A binder for this site has to cover exposed hydrophobic and aromatic side chains on a set of strands while also accommodating the acidic and basic groups around them. The target is a DUF4926 domain-containing protein from an unclassified Chamaesiphon, and the binder is a nanobody. All structures here are computed, and each effect on binding is a judgement from a model's assessment of the interface, not a measurement.

Target sequence: MKNPELFDVIELLIDLPAHSLCAGDRGAICEEYGNSQYEVEFTNSDGESIALVALSIDSFVIVWRSASKTWVPIAEKIQAILSALPEDNLSKVFEFARSVHNERISA

Starting nanobody: QVQLVESGGGLVQAGGSLRLSCAASGFTFRILLVWWYRQAPGKEREWVAAILGASGKTWYADSVKGRFTISRDNAKNTVYLQMNSLKPEDTAVYYCNVLAFDGSTDGEDYWGQGTQVTVSA

A model of the two together, with the target as the first chain:
Amino acid sequence: MKNPELFDVIELLIDLPAHSLCAGDRGAICEEYGNSQYEVEFTNSDGESIALVALSIDSFVIVWRSASKTWVPIAEKIQAILSALPEDNLSKVFEFARSVHNERISA
Amino acid sequence: QVQLVESGGGLVQAGGSLRLSCAASGFTFRILLVWWYRQAPGKEREWVAAILGASGKTWYADSVKGRFTISRDNAKNTVYLQMNSLKPEDTAVYYCNVLAFDGSTDGEDYWGQGTQVTVSA
């Protein structure tokens, strides 16, 4: 996956209870600090800012690329998540993916 | 359906000022980010300024820093670009681009049709 850039939209992979944020919450990259650290602004459902948080690259996945104005395909998002998982977690993902694949074929 | 309408373009002499507006209609959406882009004839579209929808944090291309100011009026659902000390190199069609949620789980980005800015020597 390409490195995050200014104005990309990200989705959290972790909870951040100190900021009342959960995995799945989305924000926009508003600064790049280097060393794989990024400042992200999170907004509520009304578009109001609720947090500005410095995050490491491994705590989020990019969902929208500002440079191309395109949504990131789901397979690419999944690959980014998998690249950071330990072997035990990868085995769980493989078992689930096999189950989903079997449902499509049996249809 | 969301629509964006740019206005405020025109002909101005170098050193002059213009204020562009980008008005959003279809008012059930939440604006996440707003950009101004510009495109001169025969050139690629380039980013000029950006503002976060809520916090009002702003960014500018180096070529316009200190001369252009992006701002937002949430009550009017409108974003502005104040362009001061205009140069002939600023001549372009100016576009607003908005990333917003329309009530779905994913947001959408929207483009206006553009407004012409012409700066004469």

Numbering runs sequentially along each chain, without an antibody scheme. Each step makes replacements in the parent, the best nanobody so far, and is compared with it.

## Step 1: L32W

L32W, in CDR1, is expected to enhance affinity. Leucine touches only the target's V9, whereas tryptophan also reaches R26, G27 and T43. The broad indole probably covers more of the strand surface, outweighing a lost contact between binder L33 and target F7. W32 is carried forward.

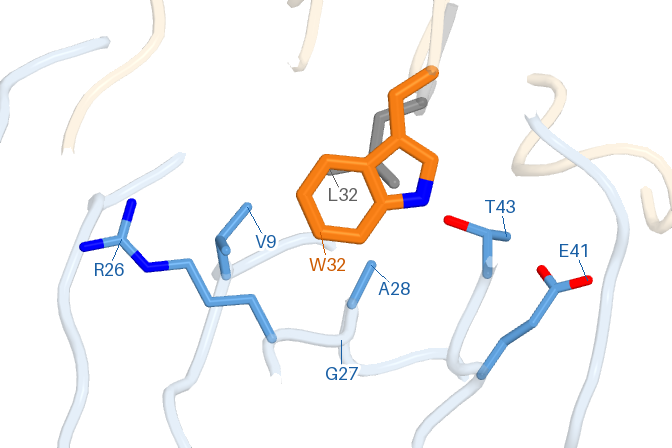
L32W beside target V9, R26, G27, A28, E41 and T43, with the old side chain gray, the new one orange and target residues blue. The close-ups each come from a single predicted structure, whose polar contacts are dashed; the text goes by what most predictions agree on, which may be fewer bonds.

## Step 2: K57R + D106R + G107L

With K57R + D106R + G107L, the modelled interface improves. In CDR2, arginine 57 forms salt bridges with target E31 and E39, where lysine paired only with E31 and touched C30. In CDR3, position 106 gives up a salt bridge to target R26 and contact with W71, while L107 lies against W71 in place of glycine's backbone hydrogen bond. The extra charge pair and nonpolar contact may both help, but their shares cannot be separated. All three replacements stay.

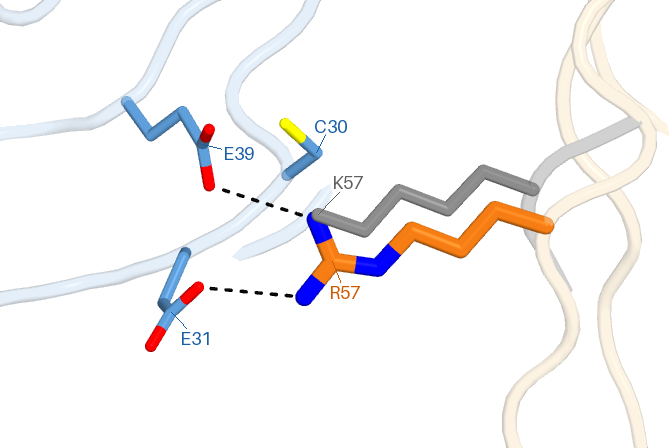
K57R with target C30, E31 and E39.

## Step 3: F101E

The predicted effect of F101E, in CDR3, is positive. Phenylalanine rests on the target's S45, while glutamate finds no steady partner. Binder R30 meanwhile trades a salt bridge with target D46 for hydrogen bonds to T43 and the N44 backbone, so the benefit may be indirect. E101 joins the parent.

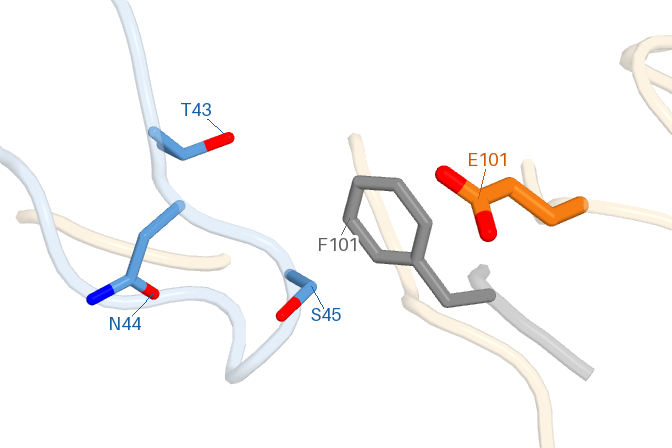
F101E near target T43, N44 and S45.

## Step 4: W32Y + W35T + A54Y

W32Y + W35T + A54Y is expected to reduce affinity. Y32 keeps target V9 and R26 but loses G27, and Y54 touches G47 instead of T43 and S49. The short T35 no longer reaches target F7 or W64. Lost aromatic packing is a plausible cause, though no single replacement can be blamed. The parent stands.

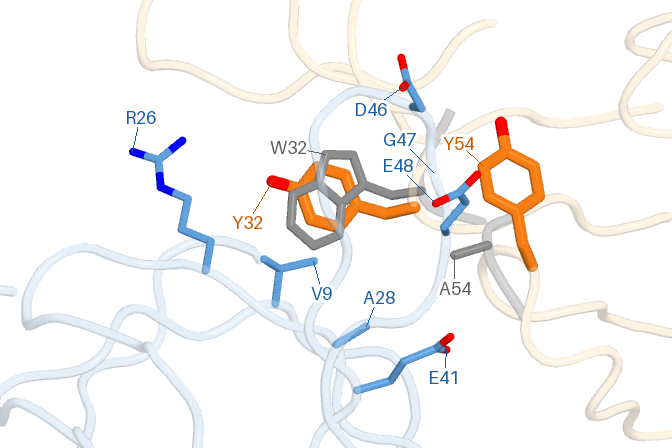
W32Y and A54Y among target V9, R26, A28, E41, D46, G47 and E48.

## Step 5: L99R

L99R makes the modelled interface deteriorate sharply. The parent's L99, in CDR3, sits against target W64, but with arginine the nanobody cannot be placed reliably. A long, charged side chain may be hard to fit into this hydrophobic spot. Leucine stays.

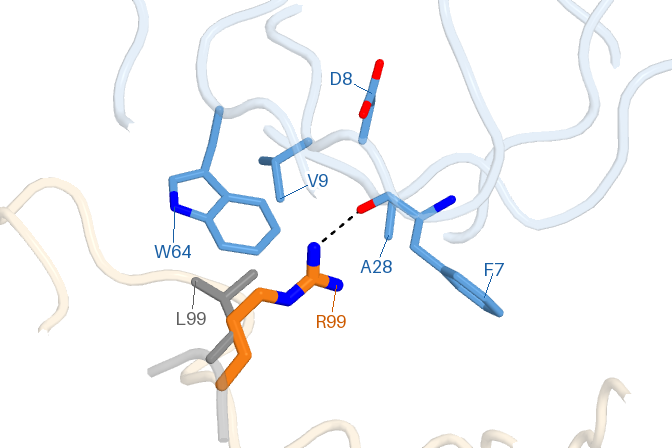
L99R with target F7, D8, V9, A28 and W64.

## Step 6: N97G

For N97G, at the base of CDR3, the predicted effect is negative. Asparagine hydrogen-bonds to the target's K69, and glycine has no side chain to do so. Binder W35 also gains contact with K69 and loses F7, suggesting that N97 helps organize its neighbours. It is retained.

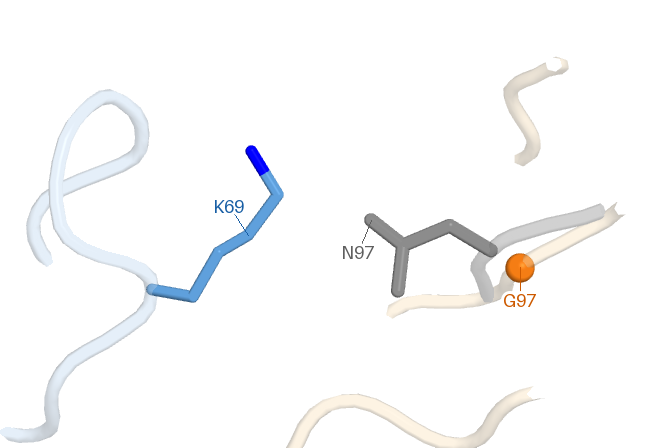
N97G and target K69.

## Step 7: L99Y

L99Y is expected to reduce affinity greatly. Leucine's contact with target W64 gives way to a complex with no dependable arrangement. Tyrosine is uncharged, so its failure alongside arginine's suggests that shape matters at this position. The parent is unchanged.

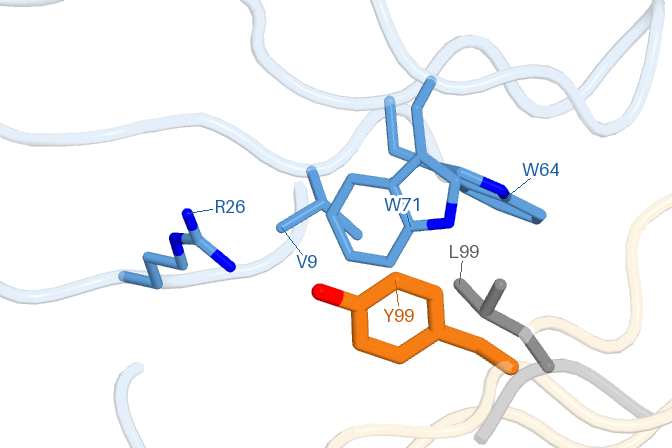
L99Y with target V9, R26, W64 and W71.

## Step 8: R30S + L99R + R106K

The predicted effect of R30S + L99R + R106K is strongly negative. In the parent, R30 hydrogen-bonds to target T43 and N44, L99 touches W64, and R106 now touches W71. The variant's placement is too uncertain to assign contacts. L99R does comparable damage alone, so little is learned about its companions, and none is kept.

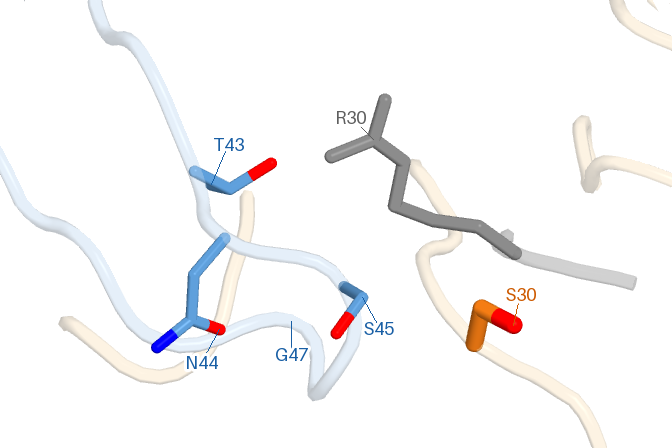
R30S beside target T43, N44, S45 and G47.

## Step 9: L99M + T105V + L107F

With L99M + T105V + L107F, the modelled interface deteriorates markedly. All three CDR3 positions keep their target partners: W64 for 99, R26 through the backbone for 105, and V9, W64 and W71 for 107. Binder W32 loses V9 and D109 loses W64, perhaps through crowding, but the contacts hardly explain so large a decline. The set is discarded.

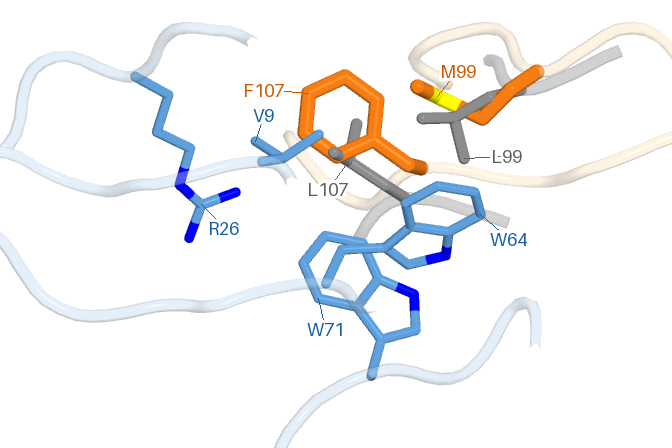
L107F and L99M against target V9, R26, W64 and W71.

## Step 10: D109Q

D109Q, in CDR3, is expected to reduce affinity. Aspartate touches target W64 and K69, and glutamine only K69. Losing a negative charge near that lysine may also matter, although the parent shows no steady salt bridge there. D109 remains.

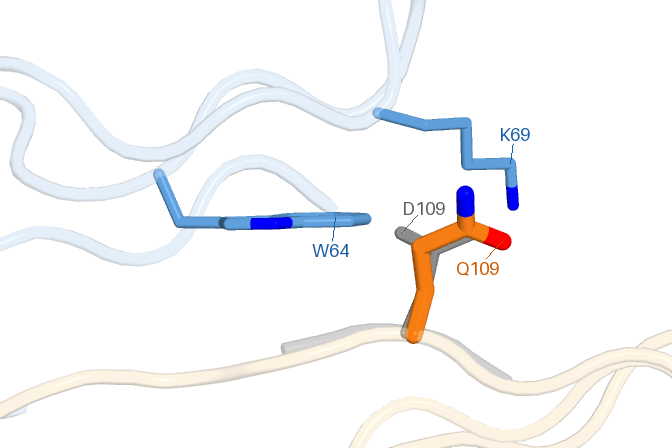
D109Q with target W64 and K69.

## Step 11: R30I + T105G

The modelled interface improves with R30I + T105G. Isoleucine, in CDR1, abandons arginine's hydrogen bonds to target T43 and N44 and keeps only contact with S45. G105 preserves the backbone hydrogen bond to target R26, which needs no side chain. Elsewhere, binder W32 gains A28 and T43, and E101 forms a salt bridge with R26. The smaller residues may let these neighbours settle closer, though neither is tested alone. Both enter the parent.

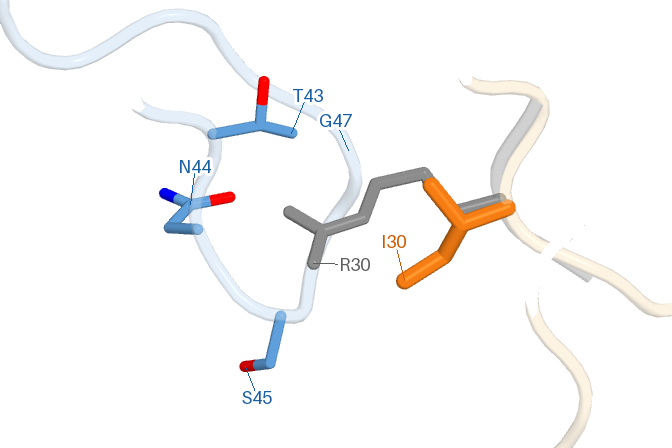
R30I beside target T43, N44, S45 and G47.

## Step 12: L33E + L107V + D109G

L33E + L107V + D109G has a strongly negative predicted effect. E33 still touches target F7, but brings a carboxylate to a nonpolar ring. The shorter V107 loses target V9, and G109 loses K69 and only grazes W64. Binder W35 also leaves W64, so the hydrophobic core appears to loosen in several places. The parent is kept.

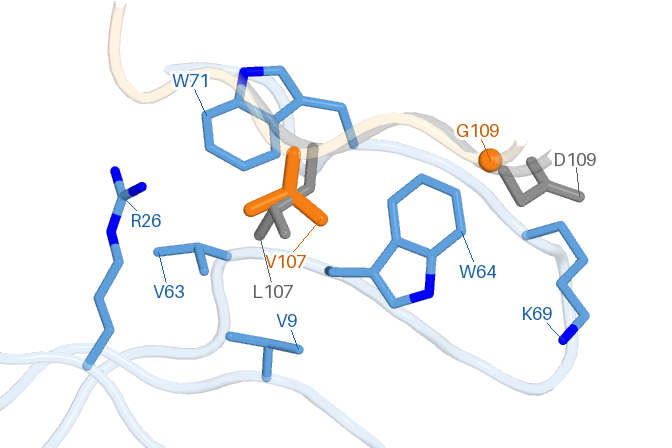
L107V and D109G with target V9, R26, V63, W64, K69 and W71.

## Step 13: W32L

Reverting with W32L is expected to reduce affinity. Tryptophan spans target V9, R26, G27, A28 and T43, while leucine reaches only V9. Binder E101 also loses its salt bridge to R26. This mirrors step 1 and supports the value of a broad ring here, so W32 stays.

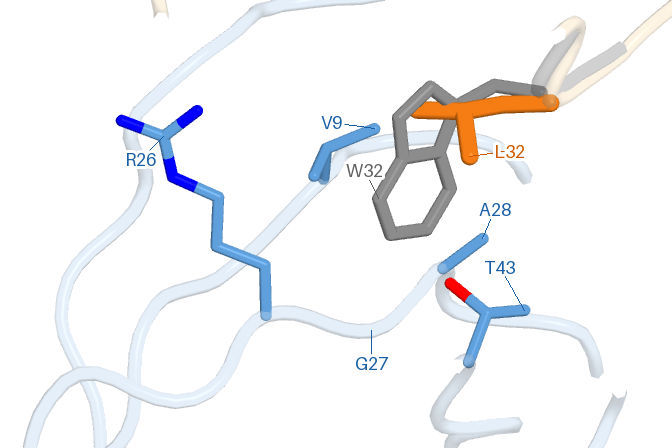
W32L with target V9, R26, G27, A28 and T43.

## Step 14: S55D

S55D, in CDR2, makes the modelled interface deteriorate. Serine hydrogen-bonds to target E41 through both backbone and side chain. Aspartate loses these bonds and sets one negative charge beside another, which is probably repulsive. Serine is retained.

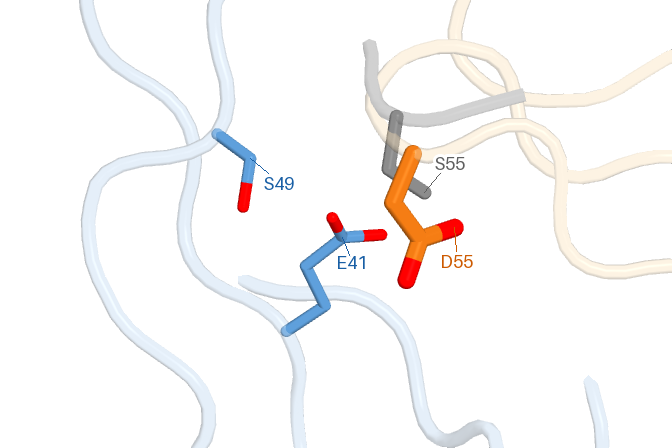
S55D near target E41 and S49.

## Step 15: L107Y

A large drop in affinity is predicted for L107Y. Tyrosine keeps leucine's contacts with target V9, W64 and W71 and adds R26, but binder W32 loses V9 and T43. Phenylalanine at 107 likewise accompanies W32's loss of V9, so a ring here may displace a valuable neighbour. The parent keeps leucine.

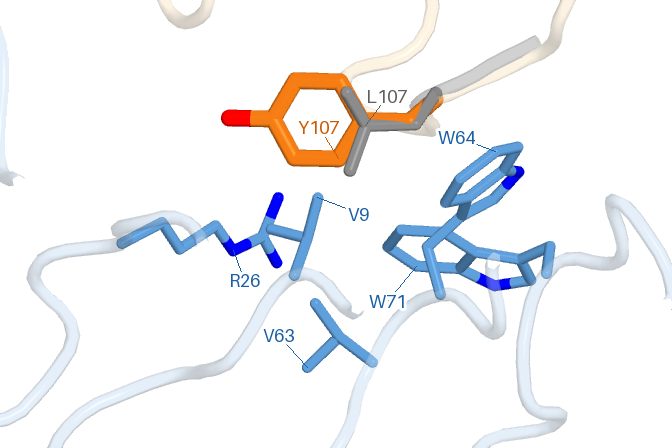
L107Y among target V9, R26, V63, W64 and W71.

## Step 16: L33I + L99Y + L107A

For L33I + L99Y + L107A, the predicted effect is strongly negative. I33 still touches target F7, and Y99 adds V9 to W64, but A107 loses all steady contact. Binder W32 leaves V9, and G105 loses its hydrogen bond to R26. Shrinking 107 may make room for tyrosine, yet the combination remains far behind the parent and is dropped.

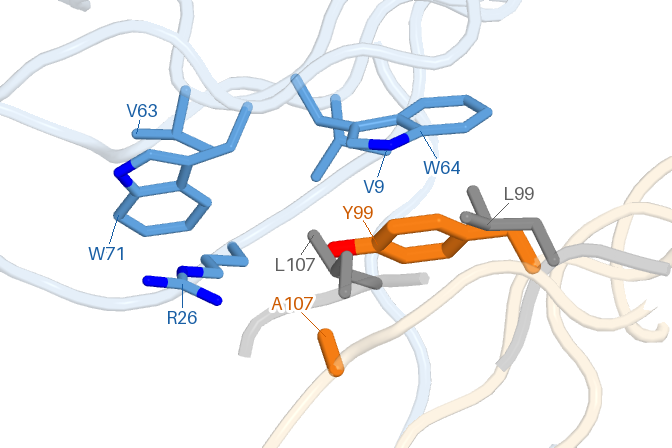
L107A and L99Y with target V9, R26, V63, W64 and W71.

## What the predictions favor

The best design is the one from step 11, carrying R30I + L32W + K57R + F101E + T105G + D106R + G107L. Its interface is confidently modelled and is predicted to be far better than the starting one.

Final nanobody: QVQLVESGGGLVQAGGSLRLSCAASGFTFIIWLVWWYRQAPGKEREWVAAILGASGRTWYADSVKGRFTISRDNAKNTVYLQMNSLKPEDTAVYYCNVLAEDGSGRLEDYWGQGTQVTVSA

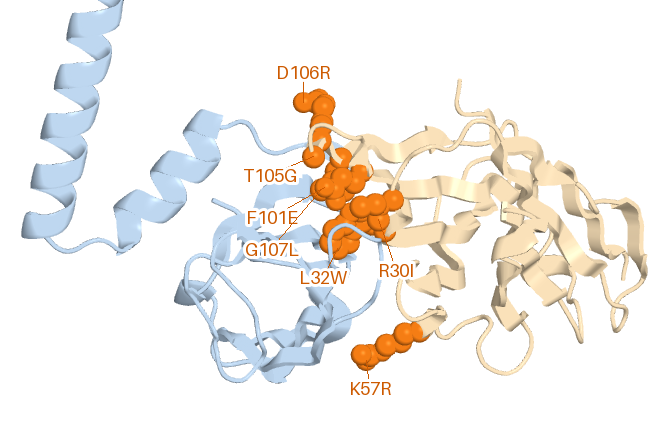
The whole final complex, with the target pale blue, the binder pale orange and side chains that differ from the start as orange spheres.

The predictions favor closely fitted hydrophobic cover for target F7, V9, W64 and W71. Binder position 32 prefers tryptophan, L33 and W35 cover F7, and positions 99 and 107 do best with leucine, as every variant replacing either leucine fares much worse.

Around this core, the favored design matches the target's charges: R57 faces E31 and E39, E101 faces R26, S55 donates hydrogen bonds to E41, and N97 and D109 meet K69. Position 105 binds through its backbone and can be glycine. The changes to avoid are arginine or tyrosine at 99, a ring at 107, an acid beside target E41, and extra bulk that gains a contact while costing W32 its own.